# Nanobody replacements against the flagellum biosynthesis repressor FlbT

Target, FlbT from Alphaproteobacteria: MALKLSLKPGEKFVVNGAVIANGDRRSSLVIQNKVSILREKDIMRQEDVNTPARRIYFPIMLCYLDPDSRAKYIEEFMTRMTEFMSVVEDPEAKARCIEISADVMNSNYYRALMTCKKLFDYEKKRLEYVP

Starting nanobody, numbered sequentially along the chain: QVQLVESGGGLVQPGGSLRLSCAASGFTDGYPVAGWFRQDPGKEREFVAALNVINGKAAYADSVKGRFTISRDNAKNTLYLQMNNPKPEDTAVYYCARSTWFFISGSPSEYDYWGQGTQVTVSS

All structures and binding effects here are model predictions, and experiments might show otherwise.

## Step 1: phenylalanine 103 to serine

The binder's Phe103, in CDR3, rests against the target's Val14, Val19 and Leu65. Serine is predicted to be severely damaging. No reliable binding pose emerges, probably because a small polar group cannot cover this hydrophobic patch.

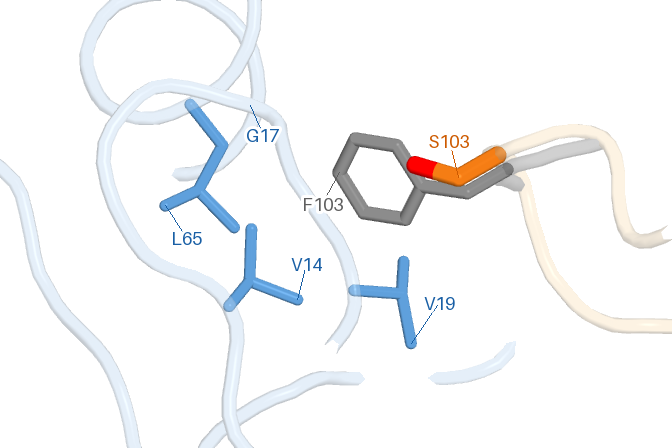
Phenylalanine 103 (old, gray) to serine (new, orange), overlaid on the earlier pose beside target Val14, Val19 and Leu65 (blue). Throughout, dashed lines are the polar contacts of just the one model drawn; the text follows the consensus of the predictions, so the two can differ.

## Step 2: phenylalanine 103 to methionine

Methionine takes the place of the same ring on the target's Val14, Val19 and Leu65. Computed binding drops sharply, again without a dependable pose. Hydrophobicity alone seems insufficient, perhaps because a flexible chain lacks the ring's broad, rigid face.

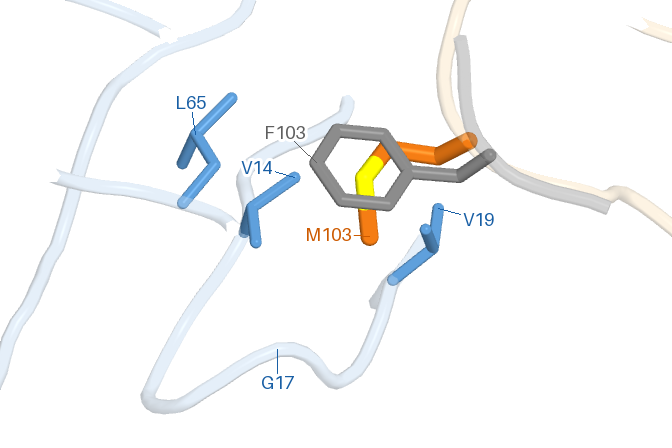
Phenylalanine 103 to methionine, with target Val14, Val19 and Leu65.

## Step 3: aspartate 112 to tryptophan

The binder's Asp112, in CDR3, only grazes the target's Arg45. The tryptophan variant is expected to be a far weaker binder, and its placement is uncertain. So light a contact hardly explains this, though added bulk or lost charge may matter.

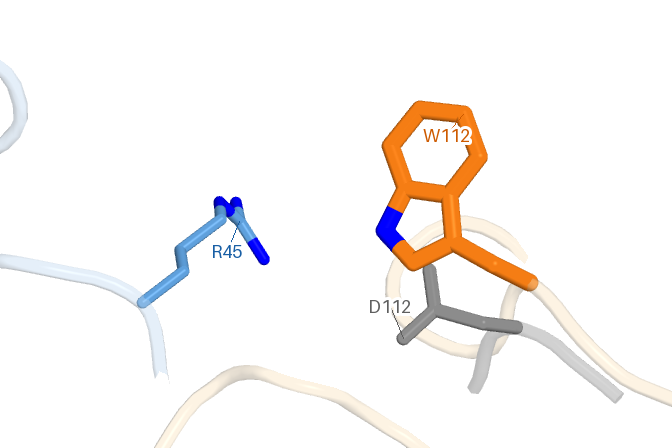
Aspartate 112 to tryptophan, with target Arg45.

## Step 4: isoleucine 54 to leucine

In CDR2, the binder's Ile54 makes a backbone hydrogen bond to the target's Lys72. Leucine is predicted to be tolerated, with little change. It keeps that bond and adds packing against target Phe58, suggesting that either isomer fits. The starting design remains the current lead.

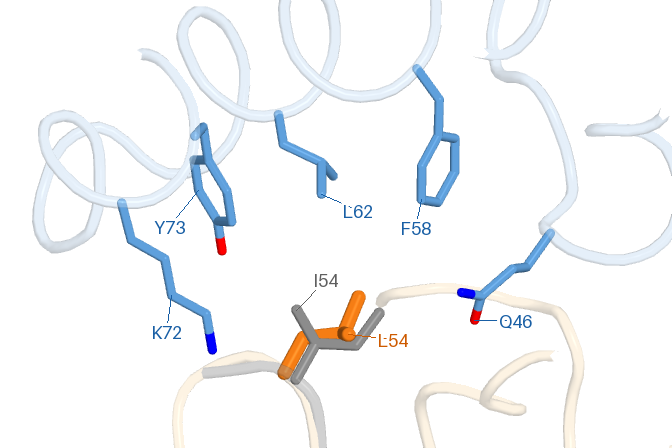
Isoleucine 54 to leucine, with target Phe58 and Lys72.

## Step 5: threonine 100 to serine

The binder's Thr100, in CDR3, hydrogen-bonds to the target's Arg45, lies against Arg45 and Glu47, and pairs backbone to backbone with Gln46. With serine, computed binding goes up, and this variant becomes the current lead.

Serine keeps the hydrogen bonds and the Glu47 contact. In CDR1, binder Gly30 and Tyr31 gain hydrogen bonds to target Glu47, while binder Phe102 loses touch with target Asp66. Removing a methyl group may let the loops settle closer around Glu47.

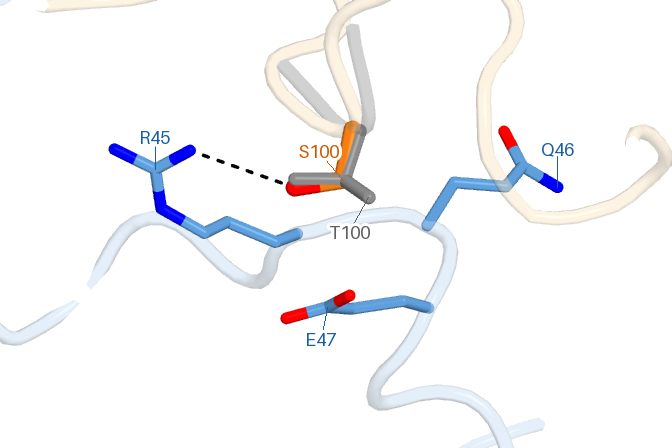
Threonine 100 to serine, with target Arg45, Gln46 and Glu47.

## Step 6: isoleucine 54 to valine and isoleucine 104 to asparagine

The binder's Ile54 bonds through its backbone to target Lys72, and its Ile104 brushes target Val19. Together, the replacements are predicted to be damaging. Val54 retains the bond, while Asn104 has no lasting target contact. Reduced hydrophobic surface may be responsible, but neither change is tested alone.

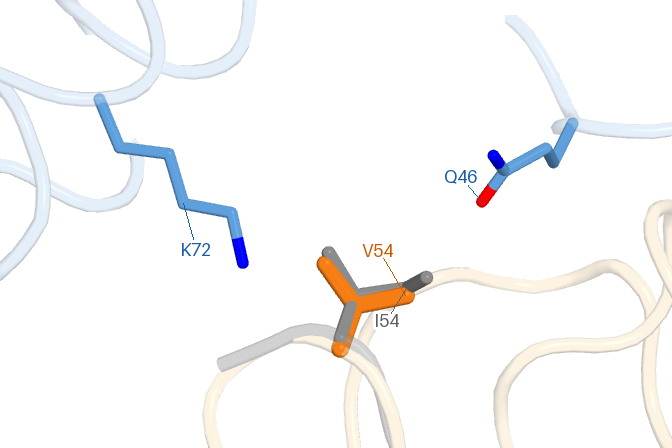
Isoleucine 54 to valine, with target Gln46 and Lys72.

## Step 7: tryptophan 101 to aspartate

In the current lead, CDR3's Trp101 lies across the target's Glu40, Ile43 and Arg45. Aspartate is expected to give a much weaker binder. Binder Asp101 and Asp112 both form salt bridges with Arg45, but the ring's packing disappears and CDR1 loses part of its hold on target Glu47. Charge pairing apparently cannot substitute for a broad nonpolar surface here.

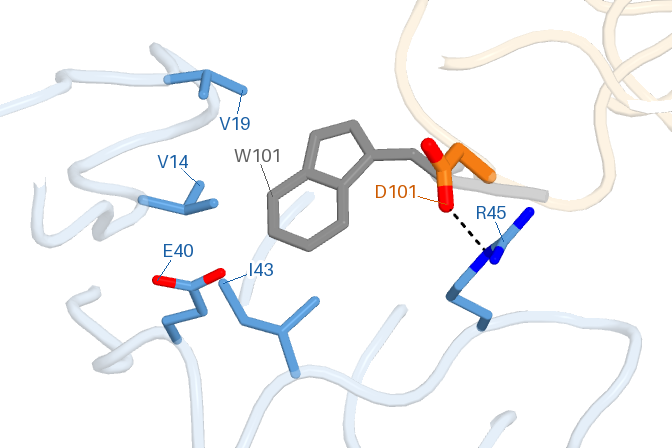
Tryptophan 101 to aspartate, with target Glu40, Ile43 and Arg45.

## Step 8: serine 100 to leucine and glutamate 110 to threonine

The binder's Ser100 contacts target Arg45, Gln46 and Glu47, while its Glu110 forms salt bridges with target Lys12 and Arg45. Computed binding falls steeply, and no convincing pose remains. Leucine may crowd a tight site, and threonine removes a complementary charge, but their effects cannot be separated.

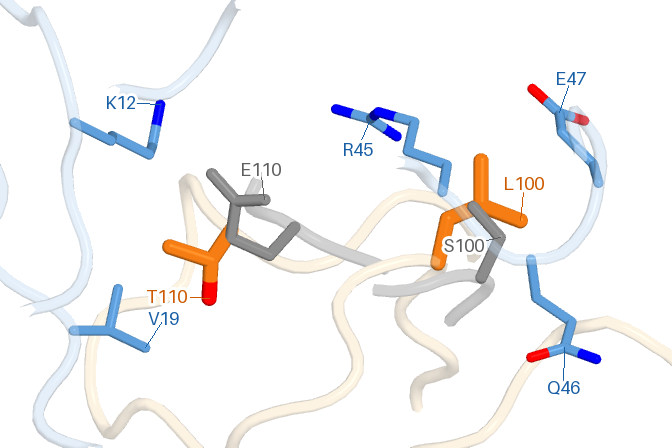
Serine 100 to leucine and glutamate 110 to threonine, with target Lys12, Arg45, Gln46 and Glu47.

## Step 9: phenylalanine 102 to tyrosine and aspartate 112 to tyrosine

The binder's Phe102 sits against the target's Phe58 and Leu62, and its Asp112 lightly touches target Arg45. The double variant is expected to be a weaker binder. Tyr102 preserves the packing and adds a hydrogen bond to target Tyr73, while Tyr112 makes no persistent contact. Burying a hydroxyl or removing an acid near Arg45 could outweigh the new bond.

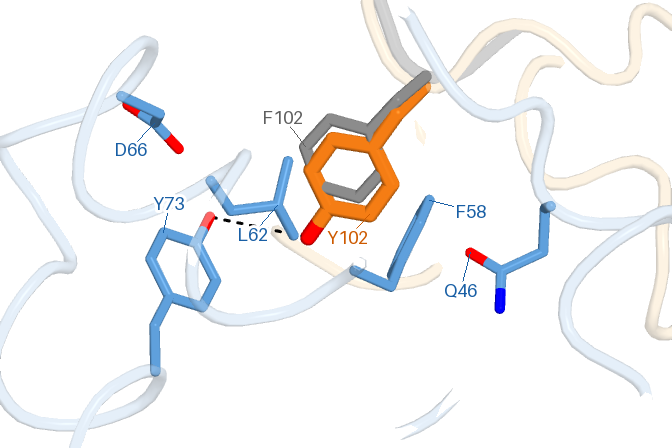
Phenylalanine 102 to tyrosine, with target Phe58, Leu62 and Tyr73.

## Step 10: serine 100 to glycine

The binder's Ser100 hydrogen-bonds to target Arg45 and the Gln46 backbone, and touches Glu47. Glycine is predicted to be tolerated, leaving the current lead in place. Only the backbone bond survives at this position. Binder Tyr31 loses its hydrogen bond to Glu47, and binder Asp112 takes over from Glu110 in pairing with Arg45. Small size and backbone pairing seem to matter more than the hydroxyl.

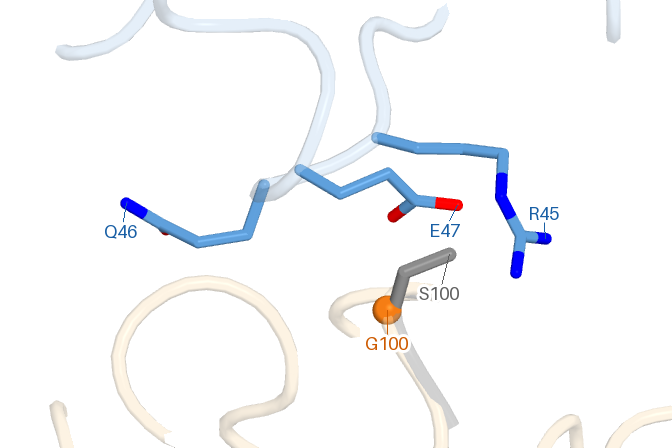
Serine 100 to glycine, with target Arg45, Gln46 and Glu47.

## Step 11: phenylalanine 103 to isoleucine

This replacement puts a branched side chain where the binder's ring covers target Val14, Val19 and Leu65. Computed binding goes down heavily. Isoleucine reaches the valines but misses Leu65. Taken with serine and methionine, this suggests that the patch needs the reach and shape of a ring.

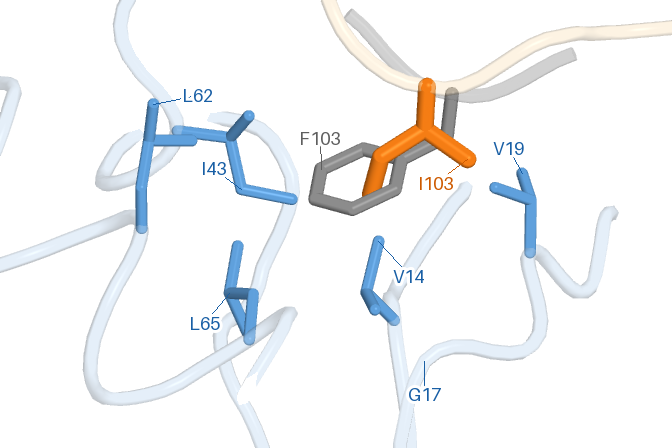
Phenylalanine 103 to isoleucine, with target Val14, Val19 and Leu65.

## Step 12: tryptophan 101 to phenylalanine

The binder's Trp101 contacts the target's Glu40, Ile43 and Arg45. Phenylalanine is predicted to be advantageous and is carried into the current lead. It keeps Ile43 and Arg45 and trades Glu40 for target Val19, although binder Glu110 stops packing against target Lys12. The smaller ring probably fits the nonpolar part of the site better.

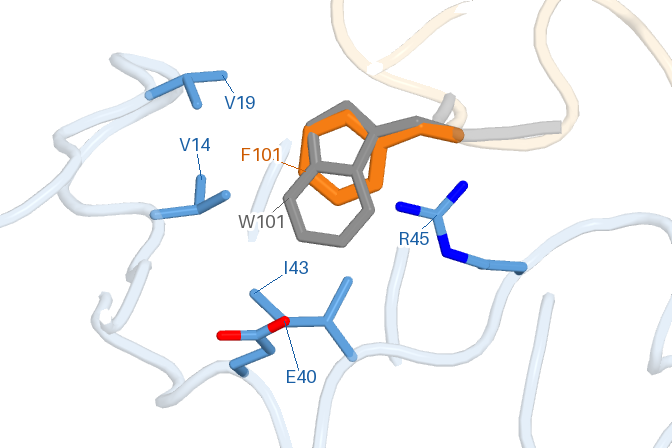
Tryptophan 101 to phenylalanine, with target Val19, Glu40, Ile43 and Arg45.

## Step 13: phenylalanine 102 to proline and serine 105 to aspartate

The binder's Phe102 touches target Phe58 and Leu62, whereas its Ser105 has no regular partner. This pair is expected to yield a stronger binder, and both replacements join the current lead.

Pro102 nestles against target Ile43 and Phe58, Asp105 forms a salt bridge with target Lys12, and binder Ile54 now meets target Phe58 and Tyr73. Proline may stiffen CDR3 and make room for CDR2 while aspartate adds attraction, but the gain can be credited only to the pair.

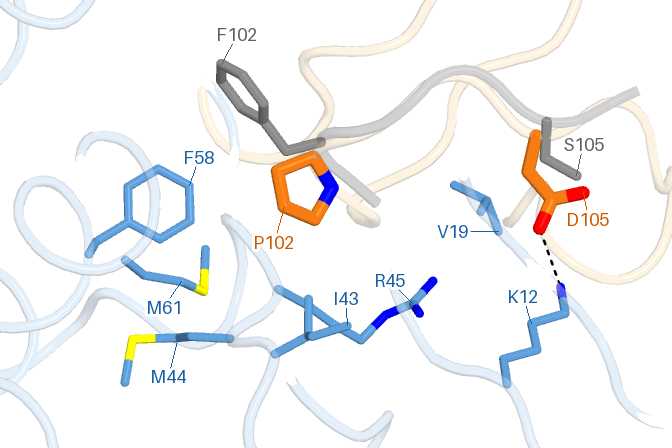
Phenylalanine 102 to proline and serine 105 to aspartate, with target Lys12, Ile43 and Phe58.

## Step 14: serine 107 to glycine

The binder's Ser107, in CDR3, makes no sustained contact with the target. Glycine is predicted to be highly damaging, leaving no trustworthy pose. Contacts do not explain this, though extra flexibility might unsettle the loop.

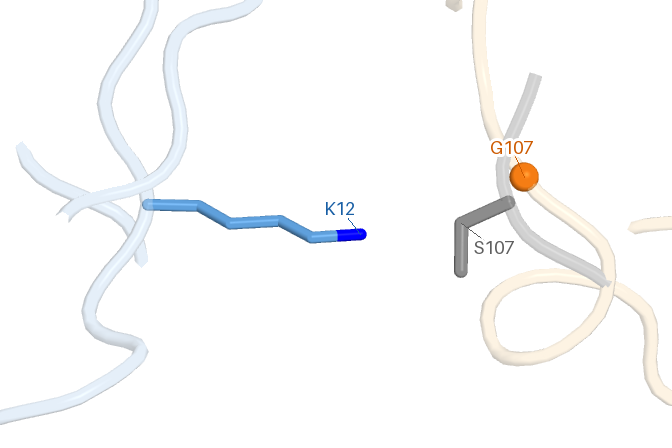
Serine 107 to glycine, overlaid on the earlier pose near target Lys12.

## Step 15: phenylalanine 101 to isoleucine

The binder's Phe101 spans the target's Val19, Ile43 and Arg45. With isoleucine, computed binding goes down greatly. Only the Arg45 contact remains, and binder Pro102 also loses Ile43. Since tryptophan and phenylalanine both fare better than aspartate or isoleucine, a flat aromatic face is probably what this site needs.

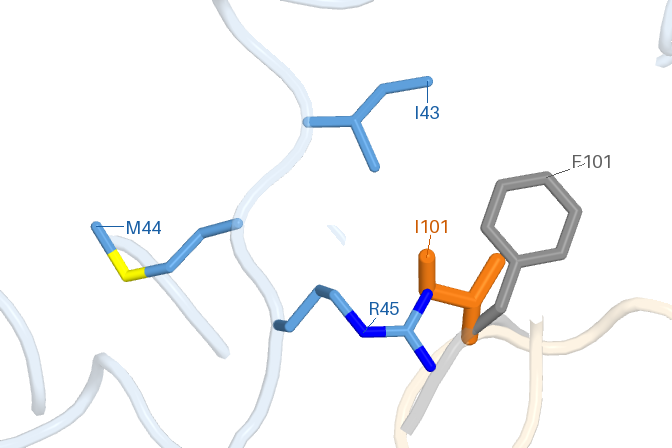
Phenylalanine 101 to isoleucine, with the old binder overlaid on the new pose beside target Ile43 and Arg45.

## Step 16: serine 100 to glutamine

In the current lead, Ser100 hydrogen-bonds to the backbone of target Gln46 and Glu47 and rests against Glu47. A far weaker binder is expected with glutamine. It keeps most of these interactions, but binder Gly30 and Tyr31 lose their contacts with Glu47. The longer side chain likely displaces CDR1, consistent with the preference for small residues here.

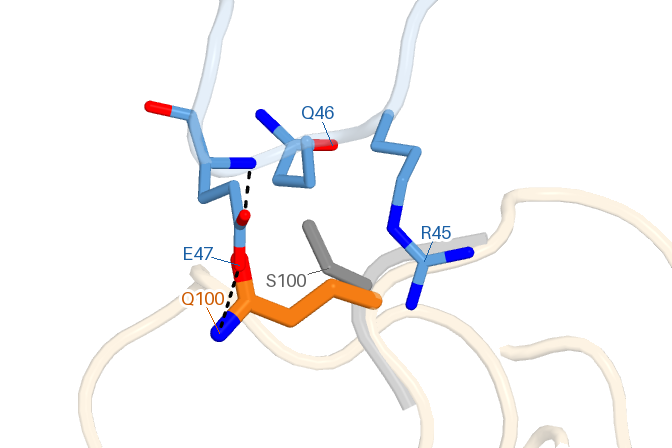
Serine 100 to glutamine, with target Arg45, Gln46 and Glu47.

## Step 17: isoleucine 54 to arginine

The binder's Ile54 now lies against target Phe58 and Tyr73 and keeps its backbone bond to Lys72. Arginine is predicted to be damaging. It loses Tyr73, yet gains a hydrogen bond to target Gln46, packing with Leu62 and a salt bridge with Glu76. The cost of holding a flexible, charged chain among hydrophobic residues may exceed those gains.

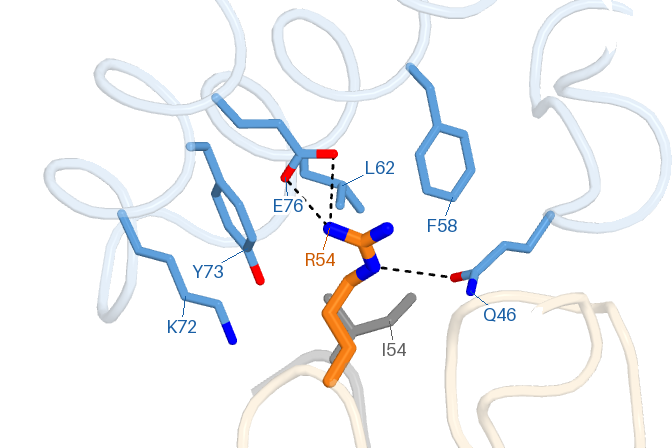
Isoleucine 54 to arginine, with target Gln46, Phe58, Tyr73 and Glu76.

## The resulting design

The best design carries threonine 100 to serine, tryptophan 101 to phenylalanine, phenylalanine 102 to proline and serine 105 to aspartate. It is expected to be a much stronger binder than the starting nanobody, and its interface is modelled with confidence.

Final sequence: QVQLVESGGGLVQPGGSLRLSCAASGFTDGYPVAGWFRQDPGKEREFVAALNVINGKAAYADSVKGRFTISRDNAKNTLYLQMNNPKPEDTAVYYCARSSFPFIDGSPSEYDYWGQGTQVTVSS

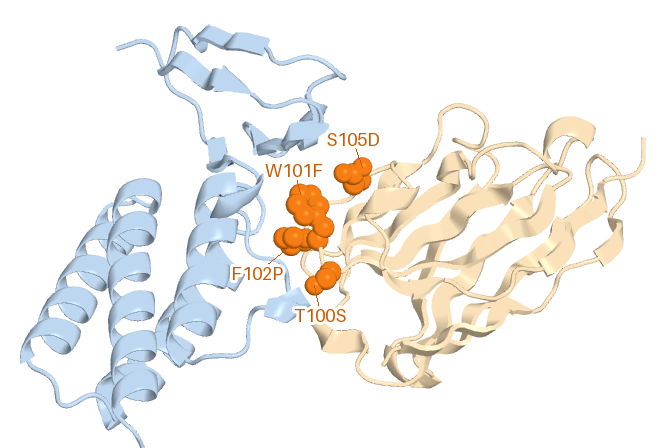
The final complex, with the target in pale blue, the binder in pale orange and the replaced side chains as orange spheres.

## What FlbT wants from a binder

The predictions favor a hydrophobic CDR3 core, with phenylalanine at binder position 103 over target Val14, Val19 and Leu65, and another at 101 over Val19, Ile43 and Arg45. Position 100 does best with serine or glycine, which pair with the target's Gln46 backbone and appear to leave CDR1 room at Glu47. Proline at 102 and aspartate at 105 are favored as a pair.

In CDR2, position 54 suits a medium-sized aliphatic residue near target Phe58, while binder Asn55 and Lys57 engage target Asp66 and Asp68. The binder's acids at 105, 110 and 112 complement target Lys12 and Arg45.

The predictions argue against nonaromatic residues at binder positions 101 and 103, long side chains at 100, arginine at 54, tryptophan at 112 and glycine at 107. Here, a new salt bridge does not appear to repay the loss of well-fitted hydrophobic packing.